Mutational analysis of a nanobody designed against RQC P-site tRNA stabilizing factor

The target is RQC P-site tRNA stabilizing factor from Eubacteriales, possibly a single domain of it.

Target sequence: MRLDRWLKVSRLIRRRPIATNMCWGGRVKLNDVPAKPSAQVKVGDVIEVNYGRRLLRVQVEMVQESMPPQLAPMMYKVLYEHREPEPLEFYD

Starting nanobody sequence (numbered sequentially, not by an antibody scheme): QVQLVESGGGLVQPGRSLRLSCAASGYTERITLMAWYRQAPGKQRELVASILLSGRTMYADSVKGRFTISRDNGKNTVYLQMNSLKPEDTAVYYCNVNNSEYWGQGTQVTVSS

The predicted pose of the binder on its target:
Amino acid sequence: MRLDRWLKVSRLIRRRPIATNMCWGGRVKLNDVPAKPSAQVKVGDVIEVNYGRRLLRVQVEMVQESMPPQLAPMMYKVLYEHREPEPLEFYD
Amino acid sequence: QVQLVESGGGLVQPGRSLRLSCAASGYTERITLMAWYRQAPGKQRELVASILLSGRTMYADSVKGRFTISRDNGKNTVYLQMNSLKPEDTAVYYCNVNNSEYWGQGTQVTVSS
Repeated sequence: MRLDRWLKVSRLIRRRPIATNMCWGGRVKLNDVPAKPSAQVKVGDVIEVNYGRRLLRVQVEMVQESMPPQLAPMMYKVLYEHREPEPLEFYD
Repeated sequence: QVQLVESGGGLVQPGRSLRLSCAASGYTERITLMAWYRQAPGKQRELVASILLSGRTMYADSVKGRFTISRDNGKNTVYLQMNSLKPEDTAVYYCNVNNSEYWGQGTQVTVSS
């Protein structure tokens, strides 16, 4: 399955075009290597997504063409998550 | 051909227990996810519990602490232990594997005083 499609089905990136753009933008790594949206995902792969102020690292547990929202979290195991505080103090 | 056979349903009084089982056969792919759903009359089918091949589970809030999902990977069989049954648990229970399009006939659970 394509990386951009897996990211959408797993709901880590809700919309497919955003997933594609994030892959081309170097914000998605597959097994620690920046990956094209067409990269193939398999069970056991490690995917890292850089949302900007949030970094998420997951291990793939399922590869499916569709998954309902309540089961989408079962498609991966969270290995690491970091979230930076909001920068409101940064703006005057 | 993939076949799913649910069993173990019945008519029980509130507070009692039932154990459901579902055997999956004819499946050529690895069965990574097994799940129980239920459908009450006039309602949509809803997720009850799910279990991964790794043993990781997830439960609907309405059944947490009362229901336990388990699986026997050697037999491609999933179980649902239902304790402290309530009238609102009355439904036809279905299993599903890998979020597939295949469904069995289901097994009726009726909880009535």

Every structure and effect reported here rests on a computational prediction of the interface, and none is measured.

(1) With L33I and I51Y together, binding is expected to fall far below that of the starting design, which remains the incumbent. In the starting binder, Leu33 of CDR1 rests against target Met62 and Leu71, while Ile51 of CDR2 only grazes target Met74. The variant cannot be placed reliably on the target, so contacts do not reveal which mutation is responsible.

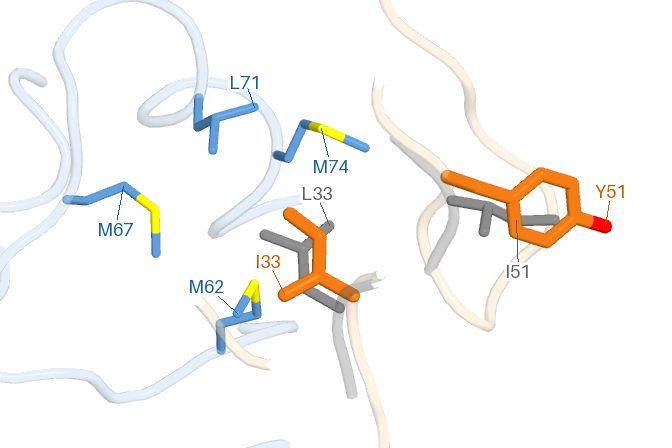
L33I and I51Y with target Met62, Met67, Leu71 and Met74, showing old side chains in gray, new ones in orange and target residues in blue. The close-ups each come from a single predicted structure, whose polar contacts are dashed; some don't hold up in repeat predictions, and the text doesn't count them.

(2) Our model suggests that I51T with N98L hinders recognition of the target. Binder position 51 stays marginal, and Leu98 in CDR3 keeps the backbone hydrogen bond that Asn98 makes to target Gln64. Elsewhere, binder Arg56 loses its salt bridge to target Glu61, binder Thr32 leaves target Met62, and binder Leu33 trades target Leu71 for Met67. The cost may therefore be indirect.

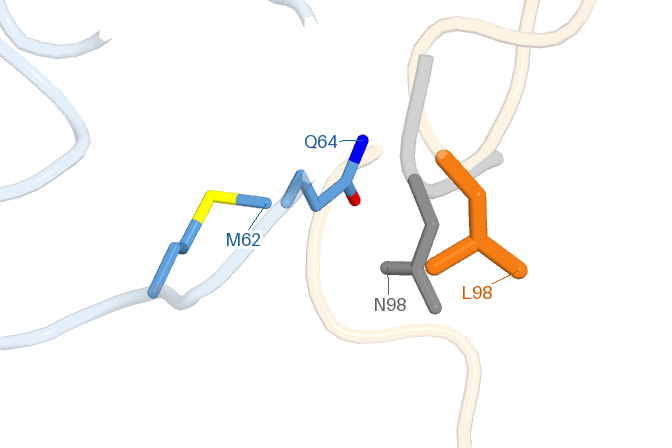
N98L with target Met62 and Gln64.

(3) With L33I and N98L in place, predicted binding falls. The mutations affect a binder leucine that touches target Met62 and Leu71 and an asparagine whose backbone bonds to target Gln64. No dependable complex emerges, leaving the fate of these contacts unknown.

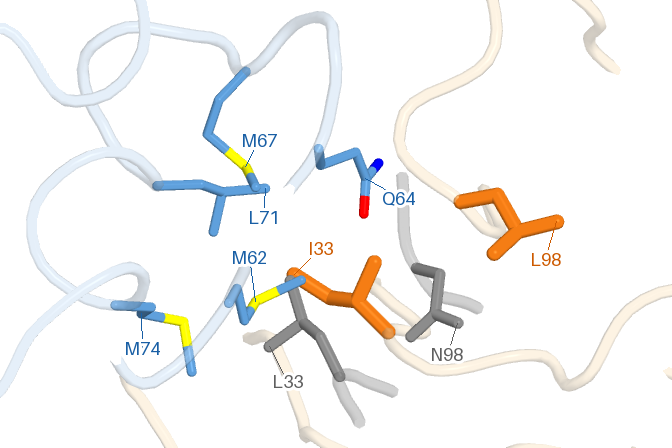
L33I and N98L with target Met62, Gln64, Met67, Leu71 and Met74.

(4) Modelled binding with L52M and N98D improves, and this variant becomes the incumbent. In binder CDR2, Met52 retains the leucine's contacts with target Glu61 and Met74 but gives up Met62. Binder Asp98 now touches that methionine and preserves the backbone bond to target Gln64. Binder Arg56 gains contact with target Lys77 and loses a hydrogen bond to the Pro73 backbone. Neither mutation can be credited separately.

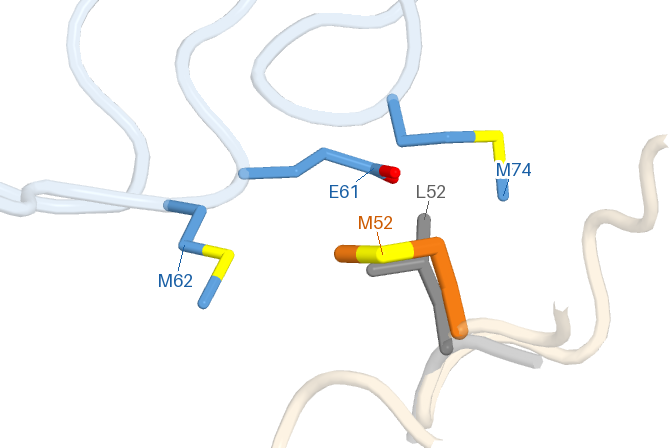
L52M with target Glu61, Met62 and Met74.

(5) Once D98N and N99R are introduced, binding is expected to decrease sharply relative to the incumbent. There, binder Asp98 contacts target Met62 and Gln64, and its CDR3 neighbor Asn99 lies against target Met67 and Pro68. A long, charged arginine may suit the latter, nonpolar patch poorly, but the variant's placement is uncertain and the reversion at 98 could also contribute.

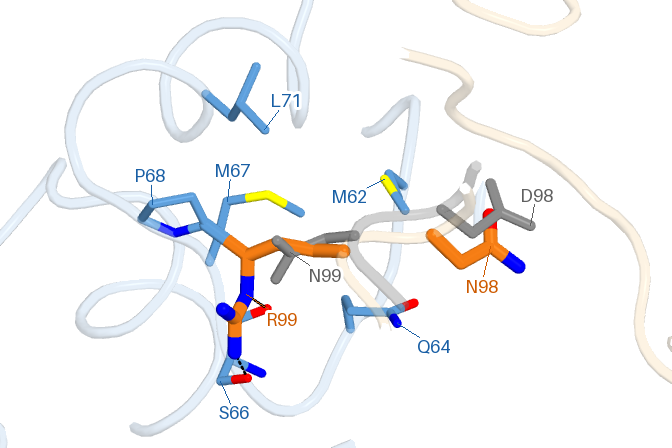
D98N and N99R with target Met62, Gln64, Ser66, Met67, Pro68 and Leu71.

(6) The model suggests that S54G with R56Q, both in CDR2, impairs recognition. Binder Arg56 forms a salt bridge with target Glu61 and hydrogen bonds to the backbone of Met74 and Tyr76, whereas the shorter, neutral glutamine only leans on Met74. Glycine also removes the faint contact of binder Ser54 with target Glu61, and binder Asp98 parts from target Met62. Loss of the arginine's polar network is a plausible cause, though it is not isolated.

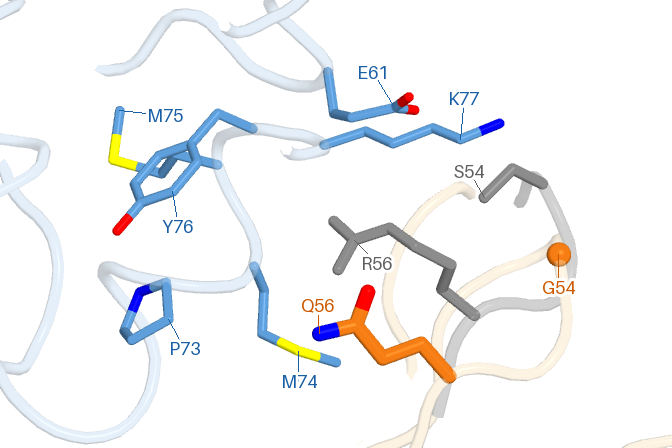
S54G and R56Q with target Glu61 and Pro73 through Lys77.

(7) With S50T in place, computed binding rises, and the mutation is carried forward. Binder Ser50 in CDR2 scarcely reaches target Leu71 and Met74, while threonine settles against Leu71. That target leucine also gains binder Asn99 as a partner and loses binder Leu33. The added methyl group probably fills a small gap beside a hydrophobic surface.

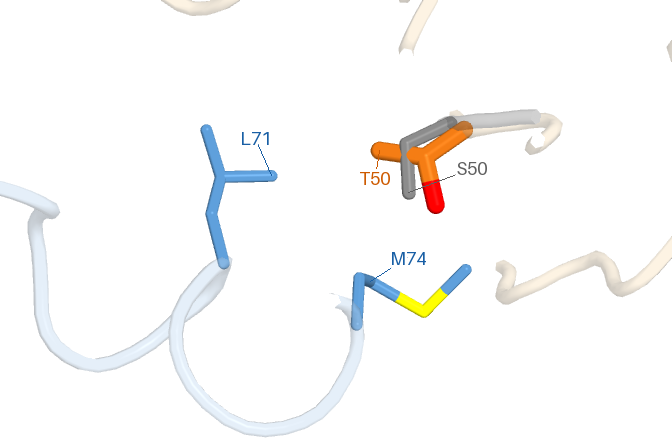
S50T with target Leu71 and Met74.

(8) Predicted binding with M52I holds about level, so the incumbent is retained. Binder Met52 now contacts only target Met74, and isoleucine adds Glu61. Binder Leu33 regains target Leu71, and binder Thr50 reaches target Met74. These extra contacts bring no clear benefit, suggesting that either hydrophobic side chain serves at 52.

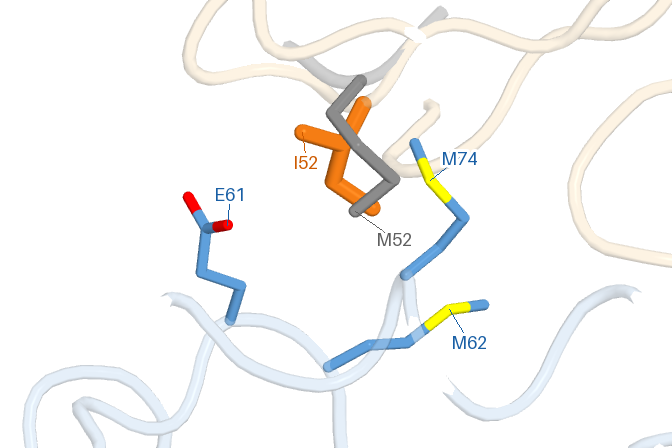
M52I with target Glu61, Met62 and Met74.

(9) When T32Y is combined with M52I, binding is expected to increase, and both mutations enter the incumbent. In binder CDR1, Thr32 touches only target Met62, whereas tyrosine extends to Val43 as well. Binder Ile52 meets target Glu61, Met62 and Met74, and the gains at binder Leu33 and Thr50 seen in variant 8 recur. Because M52I alone is about neutral, the benefit likely depends on the tyrosine, whose ring can cover more nonpolar surface.

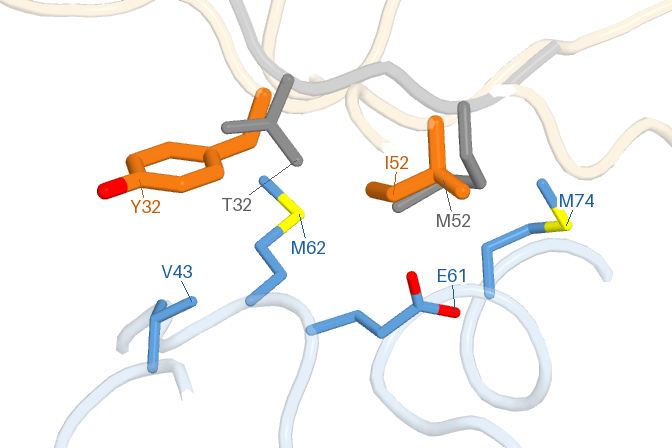
T32Y and M52I with target Val43, Glu61, Met62 and Met74.

(10) Our model suggests that L33I alone severely hinders recognition. Binder Leu33 sits among target Met62, Leu71 and Met74 in the incumbent, and the isoleucine variant has no trustworthy bound arrangement. The two residues are similarly hydrophobic, so branching next to the backbone may be the difficulty. This is consistent with variants 1 and 3, which share the mutation.

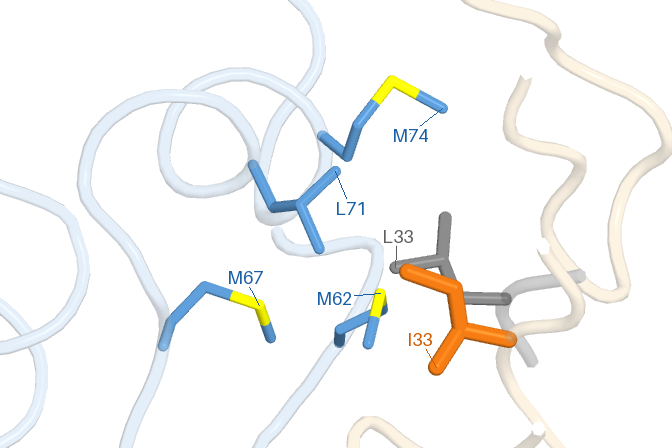
L33I with target Met62, Met67, Leu71 and Met74.

(11) With I52Y in place, predicted binding falls steeply. Binder Ile52 fits against target Glu61, Met62 and Met74, but with tyrosine the model cannot settle on a binding mode. Leucine, methionine and isoleucine are all accommodated here, which suggests that the site lacks room for a rigid aromatic ring.

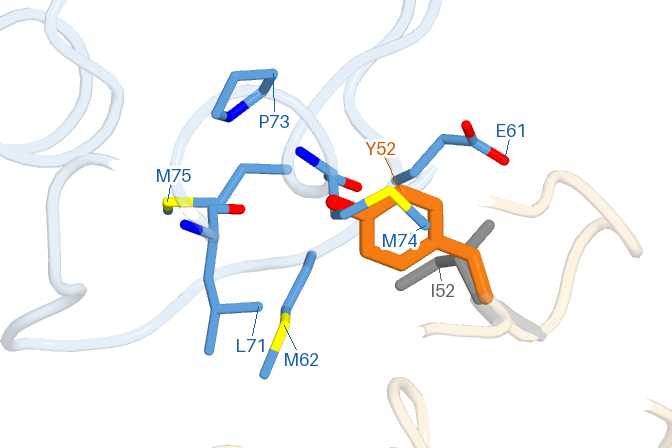
I52Y, superimposed on the earlier design's pose, with target Glu61, Met62, Leu71, Pro73, Met74 and Met75.

(12) Modelled binding with L33F worsens greatly. The complex is too uncertain to show whether phenylalanine keeps the contacts of binder Leu33 with target Met62, Leu71 and Met74. Since both an isomer and a larger hydrophobic residue fare badly, this site appears to select for leucine's shape.

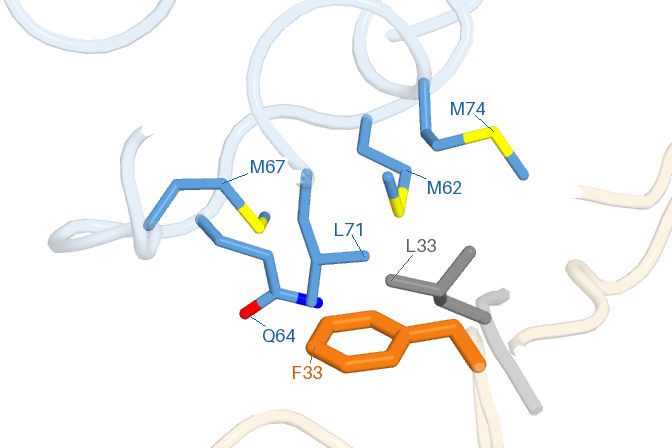
L33F with target Met62, Gln64, Met67, Leu71 and Met74.

(13) For the R56W variant, binding is expected to drop far below that of the incumbent. No credible complex is obtained. Tryptophan lacks the charge that pairs binder Arg56 with target Glu61, and it is unlikely to reproduce the hydrogen bonds to the target backbone at Met74 and Tyr76. Together with variant 6, this points to a need for arginine's charge and reach.

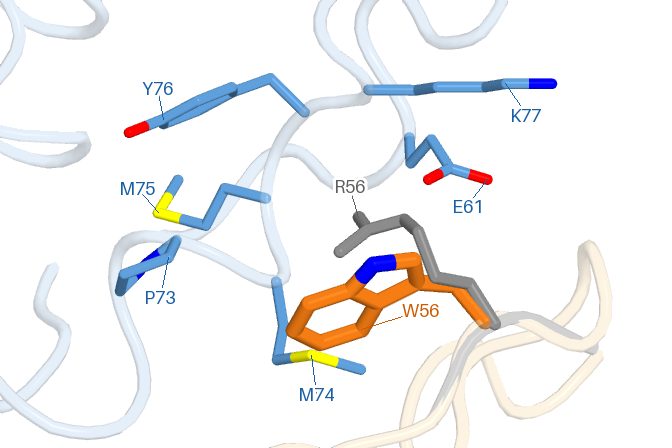
R56W, superimposed on the earlier design's pose, with target Glu61 and Pro73 through Lys77.

(14) The model suggests that M58V weakens recognition of the target. Methionine and valine at this binder CDR2 position both touch target Met74, but in the variant binder Thr50 loses target Leu71. The shorter, branched side chain may support the surrounding hydrophobic cluster less well.

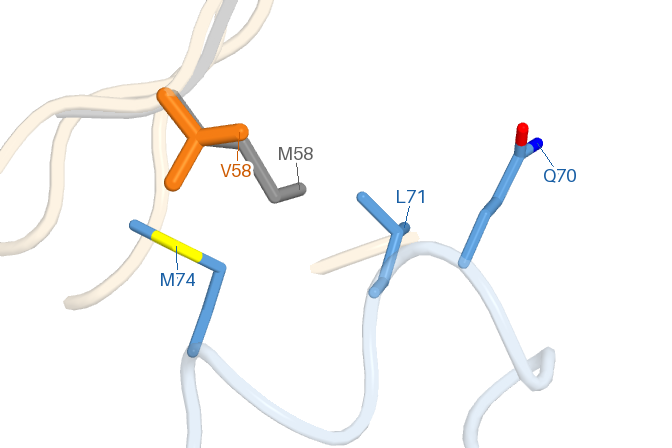
M58V with target Gln70, Leu71 and Met74.

(15) With Y32L and T57I in place, computed binding falls sharply. Binder Leu32 keeps target Met62 but lacks the tyrosine's contact with Val43, and binder Ile52 separates from target Met62. Binder position 57 in CDR2 only brushes target Met74 with either side chain. Losing the aromatic ring is an explanation consistent with variant 9, although T57I may share responsibility.

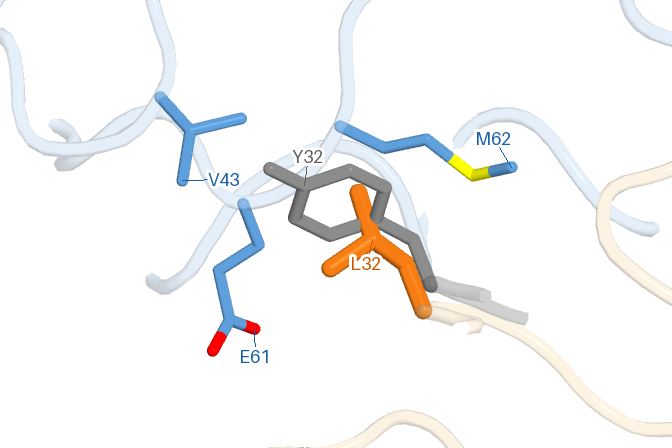
Y32L with target Val43, Glu61 and Met62.

(16) Predicted binding with S54H worsens. In the incumbent, binder Ser54 forms a hydrogen bond with target Glu61, which histidine merely skims. Binder Arg56 regains its bond to the backbone of target Pro73, apparently without compensating. A small hydroxyl group seems well suited beside the carboxylate, a reading compatible with the glycine in variant 6.

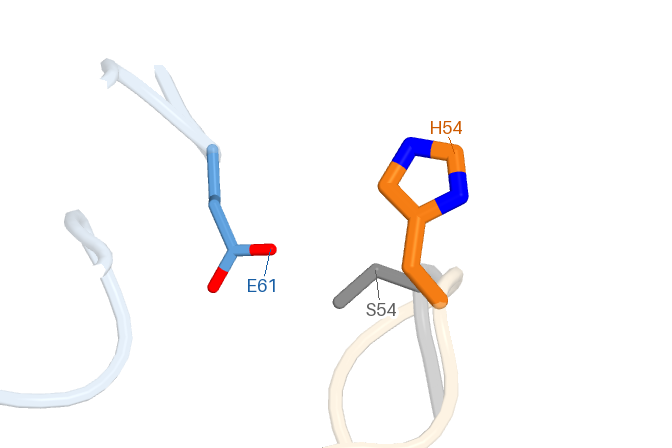
S54H with target Glu61.

The best design overall is variant 9, which differs from the start by T32Y, S50T, L52I and N98D and is predicted to bind far better.

Final nanobody sequence: QVQLVESGGGLVQPGRSLRLSCAASGYTERIYLMAWYRQAPGKQRELVATIILSGRTMYADSVKGRFTISRDNGKNTVYLQMNSLKPEDTAVYYCNVDNSEYWGQGTQVTVSS

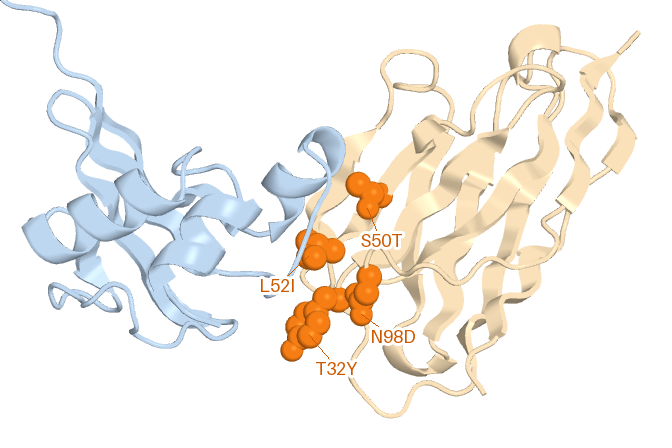
The final complex, with the target in pale blue, the binder in pale orange and the side chains that differ from the start as orange spheres.

The predictions favor a binder that covers the target's hydrophobic Met62, Leu71 and Met74 with closely fitted side chains. On the binder, this means leucine at 33, threonine at 50, isoleucine or methionine at 52 and methionine at 58, with tyrosine at 32 extending the patch to target Val43. Binder framework residue Leu47 also contacts target Gln70 and Leu71, but is not varied.

Beside this patch, the predictions favor a polar anchor in which binder Arg56 and Ser54 both engage target Glu61, and the arginine also bonds to the target backbone at Met74 and Tyr76. In CDR3, binder Asp98 meets target Met62 and Gln64, and binder Asn99 lies against target Met67, Pro68 and Leu71, although neither position is tested alone.

The changes to avoid are isoleucine or phenylalanine at binder position 33, tyrosine at 52, histidine at 54, loss of the arginine at 56 and shortening to valine at 58. Across the modelled interface, side-chain shape appears to matter more than added bulk or hydrophobicity.